# Minibinder contacts with a Trichomonascaceae single-stranded DNA-binding protein

A tyrosine on a β-strand marked this site on the single-stranded DNA-binding protein from Trichomonascaceae, alongside several isoleucines. All structures and all effects on binding described here were computed, and none was measured.

Target sequence: MLKTFARSFSSTSKRADLAKFTAIGRIGSDIEISTSKNNVQYVRYPLAVQTTKSETSWFNITVFDERAIDFMSQYLNRGSTVYVEADASMSNYTSTAGENRHSLQLVQSTISPIIYRNKREDVEGEANAEA

Starting minibinder, 83 residues: SRAERVRRMERFIARQRRQAYREGGPSPAARLAFQILRLAAQGERFKPNFKRIVRRIIRELERRNTPASRNLAAALRRVLREQ

Backbone model:
């Protein structure tokens, strides 16, 4: 059970597989902190990504990192333009109708607001000694 | 004008997208560059932390070193200079 997994022989991880999601989009809802049954705080938000001039794709992003949650709840709102990186996976499950279903899971690893939204809208942000 | 700047940028992006498909398709960095250039053409000023991400994207495009990637990297560098 307690094995020195892969550490005995590699200067780099032997796991080479990676699935990442990267996007620029707009936050589609107010930022609301939720709590799981296991008392884990998280945020789940829709990210609107315009993929053509006439079409918008919507992605559900889940955030577990406490620093990101704090930042988003204090400084980001519906409509904020952001750069997002997330780890991507497929969740496979059987629906209540007995059908096999697949759901894209996106767990945020990075978020960066792209543009100045407003001047001096948040007094707490000014106290960060921007000068 | 803003409208003229946006139209010129969209024509530039369309050319680079076509070129990228001749090269095997746009890389993730190229796809990000298209969107960043659109935001810049609208006249938006970027936050400092995001400029750091743009510089990383520029370096990825320069490493790829295809005609489309080089043109996109140069355009992004020009945008950062004008910020």
């Amino acid at each position: 059970m307690l094995k020195t997994f892969a550490r005995s022989f590699s200067s780099t991880s032997k796991r080479a597989d990676l699935a990442k999601f990267t996007a620029i989009g707009r936050i589609g809802s107010d930022i609301e902190i939720s709590t799981s049954k296991n008392n884990v705080q998280y945020v789940r938000y829709p990210l609107a990504v315009q993929t053509t001039k006439s079409e918008t794709s919507w992605f559900n992003i889940t955030v577990f990192d406490e620093r990101a949650i704090d930042f988003m709840s204090q400084y980001l709102n519906r409509g904020s333009t952001v750069y997002v990186e997330a780890d991507a996976s497929m969740s496979n499950y059987t629906s209540t109708a007995g059908e096999n279903r697949h759901s894209l899971q996106l767990v945020q690893s990075t978020i960066s607001p792209i543009i100045y939204r407003n001047k001096r809208e948040d007094v707490e942000g000014e106290a960060n000694a921007e000068a | 004008s803003r409208a003229e700047r946006v139209r010129r940028m969209e024509r530039f992006i369309a050319r680079q997208r076509r070129q990228a498909y001749r090269e095997g398709g746009p890389s993730p960095a190229a796809r990000l560059a298209f969107q960043i250039l659109r935001l810049a053409a609208q006249g938006e000023r970027f936050k400092p932390n995001f400029k750091r991400i743009v510089r990383r994207i520029i370096r990825e495009l320069e490493r790829r070193n295809t005609p489309a990637s080089r043109n996109l990297a140069a355009a992004l560098r020009r945008v950062l200079r004008e910020q």

In the starting model, the binder's second helix lay against target Thr22, Ile24, Tyr83 and Ile114. The following loop ran along target Pro113 to Tyr116, and the third helix returned to Tyr83. Each mutant was built from and compared with the parent, the best design up to that point. Replacements always refer to the binder.

## The end of helix 2 and the adjoining loop

Glu44Arg and Phe46Ile, made together, gave a predicted loss. Like the glutamate, Arg44 rested against target Ile115, and it added a hydrogen bond to the backbone of Tyr116, which binder Arg45 now also leaned on. Phe46 had covered target Ile114 and Ile115, whereas Ile46 only grazed Ile114. The reduced hydrophobic cover was a plausible cause, although the two replacements were not separated.

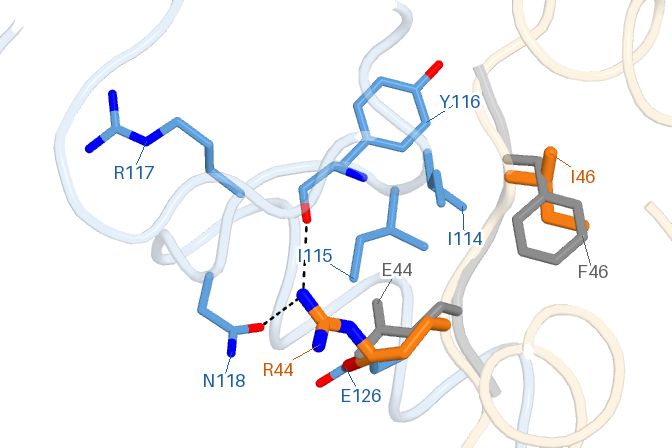
Glu44Arg and Phe46Ile near target Ile114, Ile115 and Tyr116, with old side chains in gray, new ones in orange and target residues in blue. Only one of the repeated predictions is pictured each time, with dashes for its possible hydrogen bonds; the text follows the consensus of the predictions, so the two can differ.

Gln42Glu left computed binding essentially unchanged. Neither residue at this helix 2 position made a lasting contact with the target, so the added charge apparently had little to act on. The parent was retained.

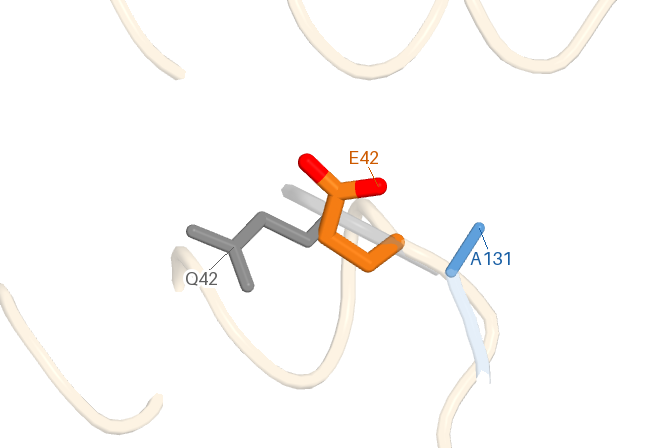
Gln42Glu, shown with target Ala131.

## Helix 3 against Tyr83

With Phe50Val, computed binding went down sharply. The phenylalanine had bridged target Tyr83 and Ile114, and the mutant could not be placed reliably on the target. A short, branched side chain probably could not span the two residues.

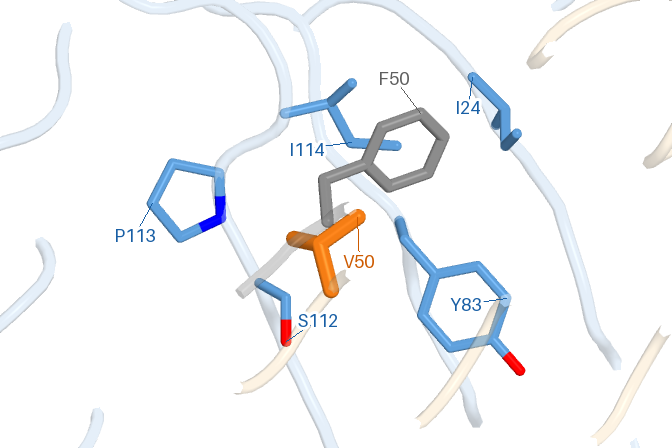
Phe50Val among target Ile24, Tyr83, Pro113 and Ile114.

Phe50Met also produced a large predicted loss, and the binding arrangement was again uncertain. Methionine is hydrophobic and longer than valine, which suggested that reach alone could not substitute for a flat, rigid ring between target Tyr83 and Ile114.

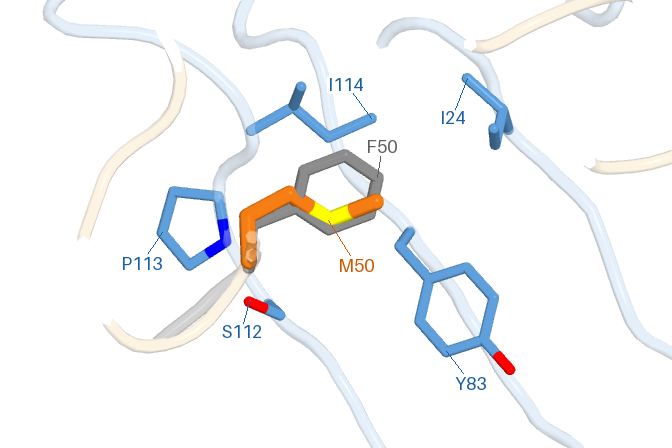
Phe50Met laid onto the parent's pose, beside target Ile24, Tyr83 and Ile114.

Arg56Lys made no appreciable difference to predicted binding and was not adopted. Arg56 had formed a hydrogen bond to target Tyr83 and a salt bridge with Glu85, while the lysine held no steady contact. Elsewhere, binder Arg45 met target Tyr116 and binder Asn49 met target Glu126. Either these contacts compensated, or the arginine's polar interactions contributed little.

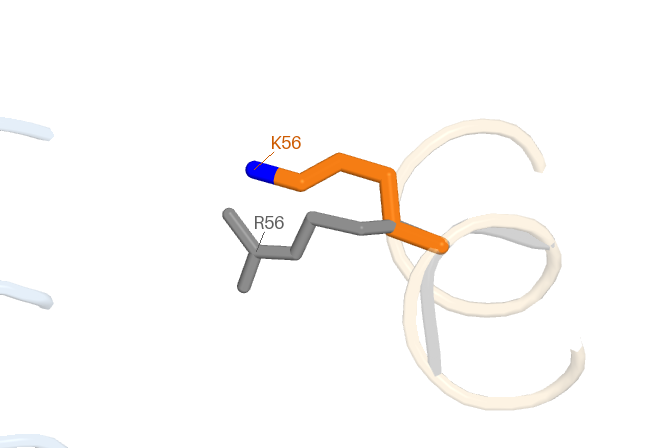
Arg56Lys, with no target residue close enough to be drawn.

A large predicted loss followed Phe50Trp. No dependable model of the complex emerged, so aromatic character was evidently insufficient. The larger indole may have been too bulky for the space that phenylalanine occupied between target Tyr83 and Ile114.

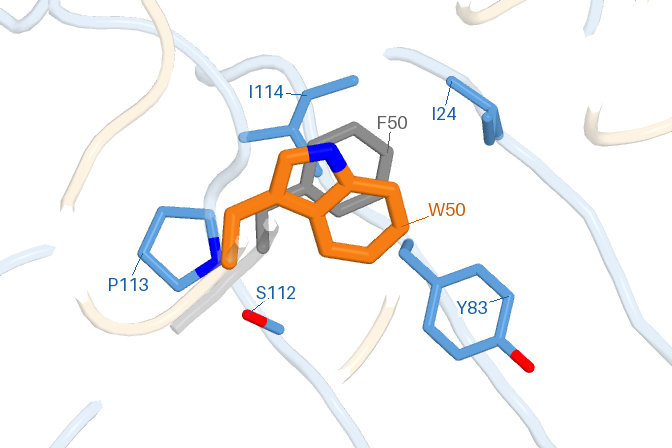
Phe50Trp among target Ile24, Tyr83, Ser112 and Ile114.

## The loop along Pro113 to Tyr116

Phe46Gln sent computed binding far down. The ring had lain over target Ile114 and Ile115, and with glutamine the binder had no well-defined placement. A polar amide was presumably a poor cover for these two aliphatic side chains.

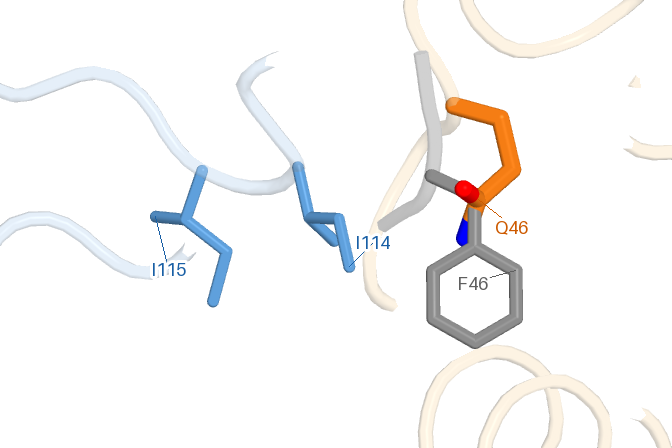
Phe46Gln beside target Ile114 and Ile115.

Lys47Glu gave a predicted gain, and this mutant became the parent. The glutamate preserved the main-chain hydrogen bond with target Ile114 and the contacts with Pro113 and Tyr116, but lost the lysine's contact with Ile115. These changes did not explain the gain. Target Arg117 and Lys119 lay nearby, so a negative charge may have suited the surroundings better, although no salt bridge was seen.

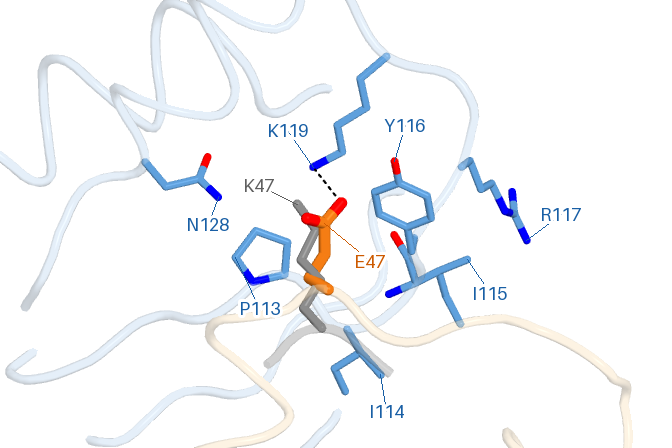
Lys47Glu near target Pro113 to Arg117 and Lys119.

## The helical face over Thr22, Ile24 and Tyr83

Computed binding went down with Phe50Ala. The alanine still touched target Ile114 but no longer reached Tyr83, and the binder shifted. Binder Leu39 moved from target Ile114 to Ile115, and binder Glu47 left Pro113. Binder Ile53 gained a contact with target Ser112, and binder Gln35 formed a hydrogen bond to the backbone of target Gln50. The small side chain seemed to permit a different seating that only partly made up for the missing ring.

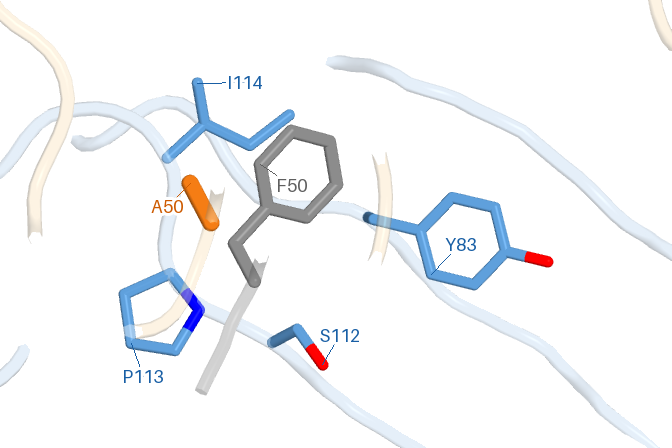
Phe50Ala beside target Tyr83, Ser112, Pro113 and Ile114.

Leu32Phe, in helix 2, resulted in a predicted loss. The ring kept the leucine's contacts with target Thr22, Ile24 and Tyr83 and added Ala23. Touching more of the target therefore brought no benefit, possibly because the smaller, more flexible leucine fitted this strand surface better.

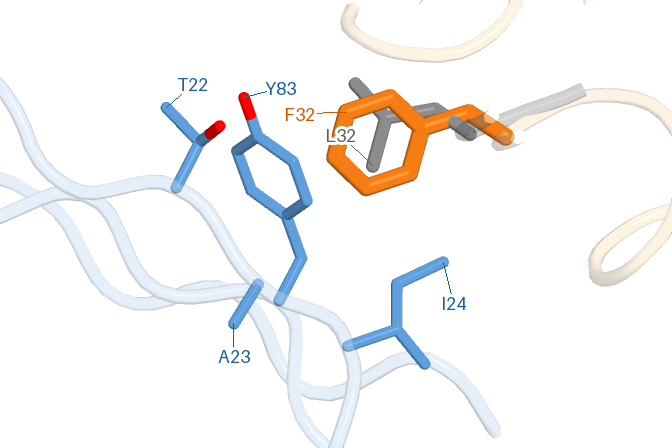
Leu32Phe against target Thr22, Ala23, Ile24 and Tyr83.

For Ile53Leu, the predicted loss was large. Both isomers contacted target Tyr83, but binder Arg56, one helical turn away, lost its hydrogen bond to Tyr83 and its salt bridge with Glu85. Since Arg56Lys had given up the same interactions without penalty, their loss was an incomplete explanation. The altered branching may have disturbed how helix 3 sat on the tyrosine.

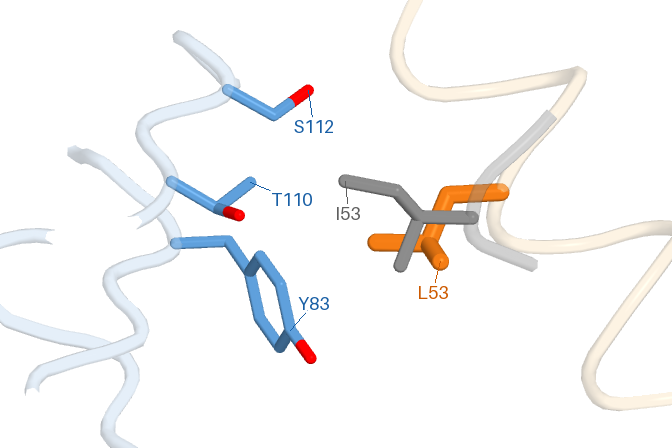
Ile53Leu near target Tyr83, Thr110 and Ser112.

Phe50Gly combined with Ile53Leu lowered computed binding, though less than Ile53Leu alone had. The binder shifted, Gly50 formed a main-chain hydrogen bond with target Pro113, and Leu53 reached Ile114 as well as Tyr83. Three contacts of the parent disappeared: binder Leu32 with target Thr22, Leu39 with Ile114, and Glu47 with Pro113. The leucine may have used some of the space vacated by the ring, at the expense of contacts elsewhere.

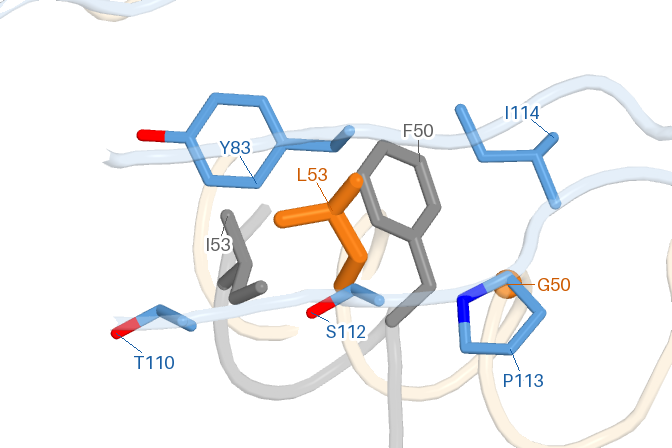
Phe50Gly and Ile53Leu near target Tyr83, Ser112, Pro113 and Ile114.

The pair Leu32Phe and Glu44Tyr gave a predicted loss. Phe32 again added target Ala23 to its contacts, and Tyr44 lay against Ile115 as the glutamate had. Binder Arg5 gained a salt bridge with target Glu121, while binder Leu39 lost Ile114. Leu32Phe had been unfavorable alone, and the tyrosine did not rescue it.

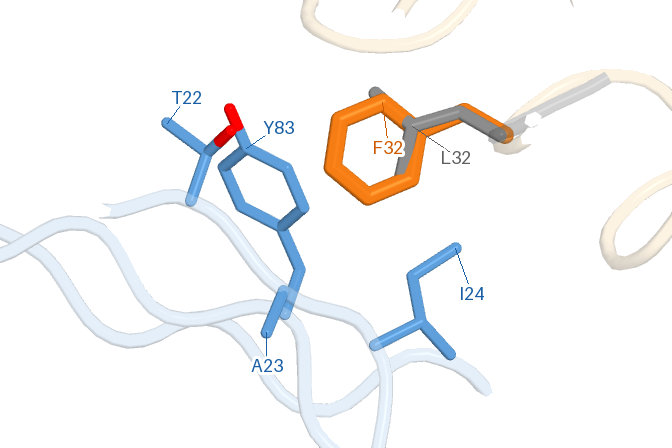
Leu32Phe in the double mutant, against target Thr22, Ala23, Ile24 and Tyr83.

## The loops and the start of helix 3

Computed binding went up with Asn49Ala, which was carried into the parent. Both residues merely brushed target Ser112, so the contacts offered no explanation. Alanine favors helices more than asparagine does and may have steadied the start of helix 3, just before Phe50.

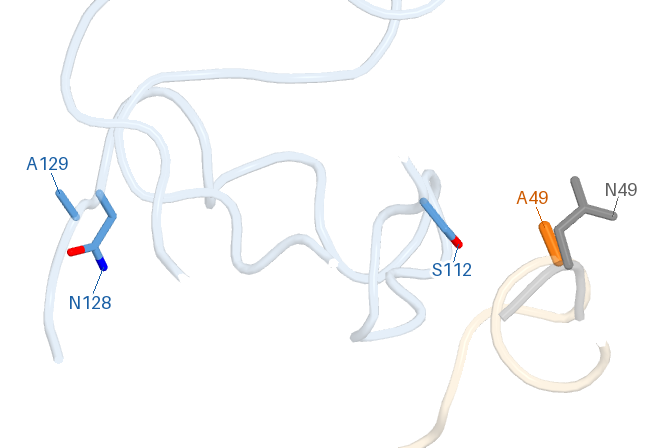
Asn49Ala near target Ser112, Asn128 and Ala129.

Pro26Ile and Glu47Asp together yielded a predicted gain, and both were kept. Loop position 26 had no persistent target contact with either residue. In this parent, Glu47 had touched target Pro113, Ile114 and Tyr116. The shorter aspartate retained the Pro113 contact, the main-chain hydrogen bond with Ile114 and the negative charge. The contacts did not account for the gain, and neither replacement could be credited alone.

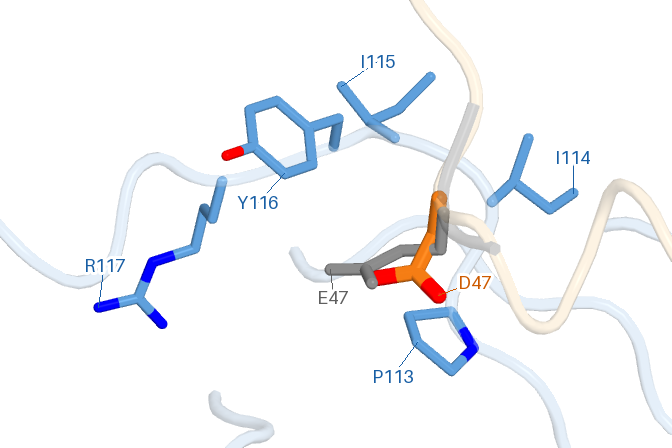
Glu47Asp beside target Pro113 to Arg117.

Phe46Leu brought computed binding down. The phenylalanine had rested on target Ile114, whereas leucine made only glancing contact with Ile114 and Tyr116. Binder Asp47 picked up a contact with Ile114, which did not offset the change. As with the earlier isoleucine, an aliphatic side chain appeared to cover this patch less well than the ring.

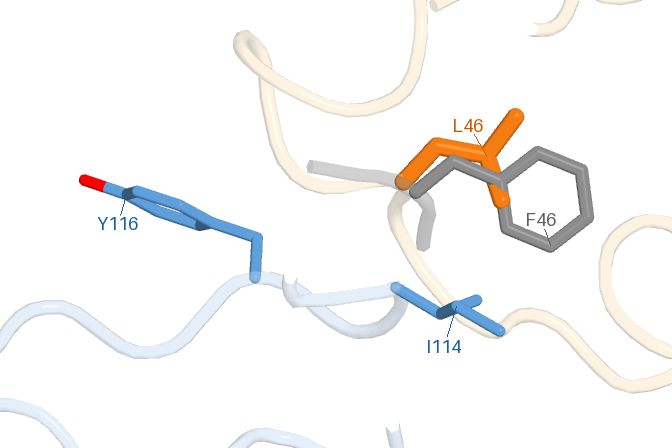
Phe46Leu beside target Ile114 and Tyr116.

## The interface as a whole

The best design carried Pro26Ile, Lys47Asp (by way of glutamate) and Asn49Ala. Its predicted binding was far better than that of the starting design, and its interface was modelled with confidence.

Final sequence: SRAERVRRMERFIARQRRQAYREGGISPAARLAFQILRLAAQGERFDPAFKRIVRRIIRELERRNTPASRNLAAALRRVLREQ

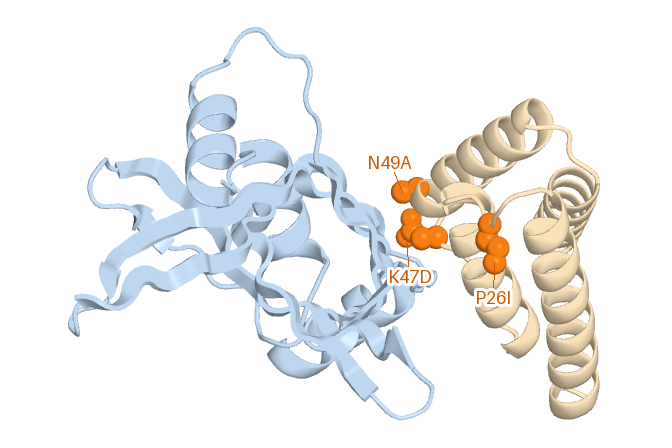
The whole final complex, with the target in pale blue, the binder in pale orange and side chains that differ from the start as orange spheres.

The predictions favored a closely fitted hydrophobic surface over target Tyr83 and Ile114. On the binder, this meant phenylalanine at 50 to bridge the two, phenylalanine at 46 over Ile114, isoleucine at 53 against Tyr83, and leucine at 32 against Thr22 and Tyr83. Binder Leu39 also contacted Ile114 but was never varied. Main-chain hydrogen bonds from binder positions 45, 47 and 50 to target Tyr116, Ile114 and Ser112 accompanied this packing.

Around that core, the predictions preferred an acidic residue to lysine at 47 and alanine to asparagine at 49, and they tolerated glutamate at 42 and lysine at 56. They argued against smaller, more flexible or larger side chains at 50, polar or aliphatic ones at 46, an aromatic ring at 32, and even the seemingly conservative leucine at 53.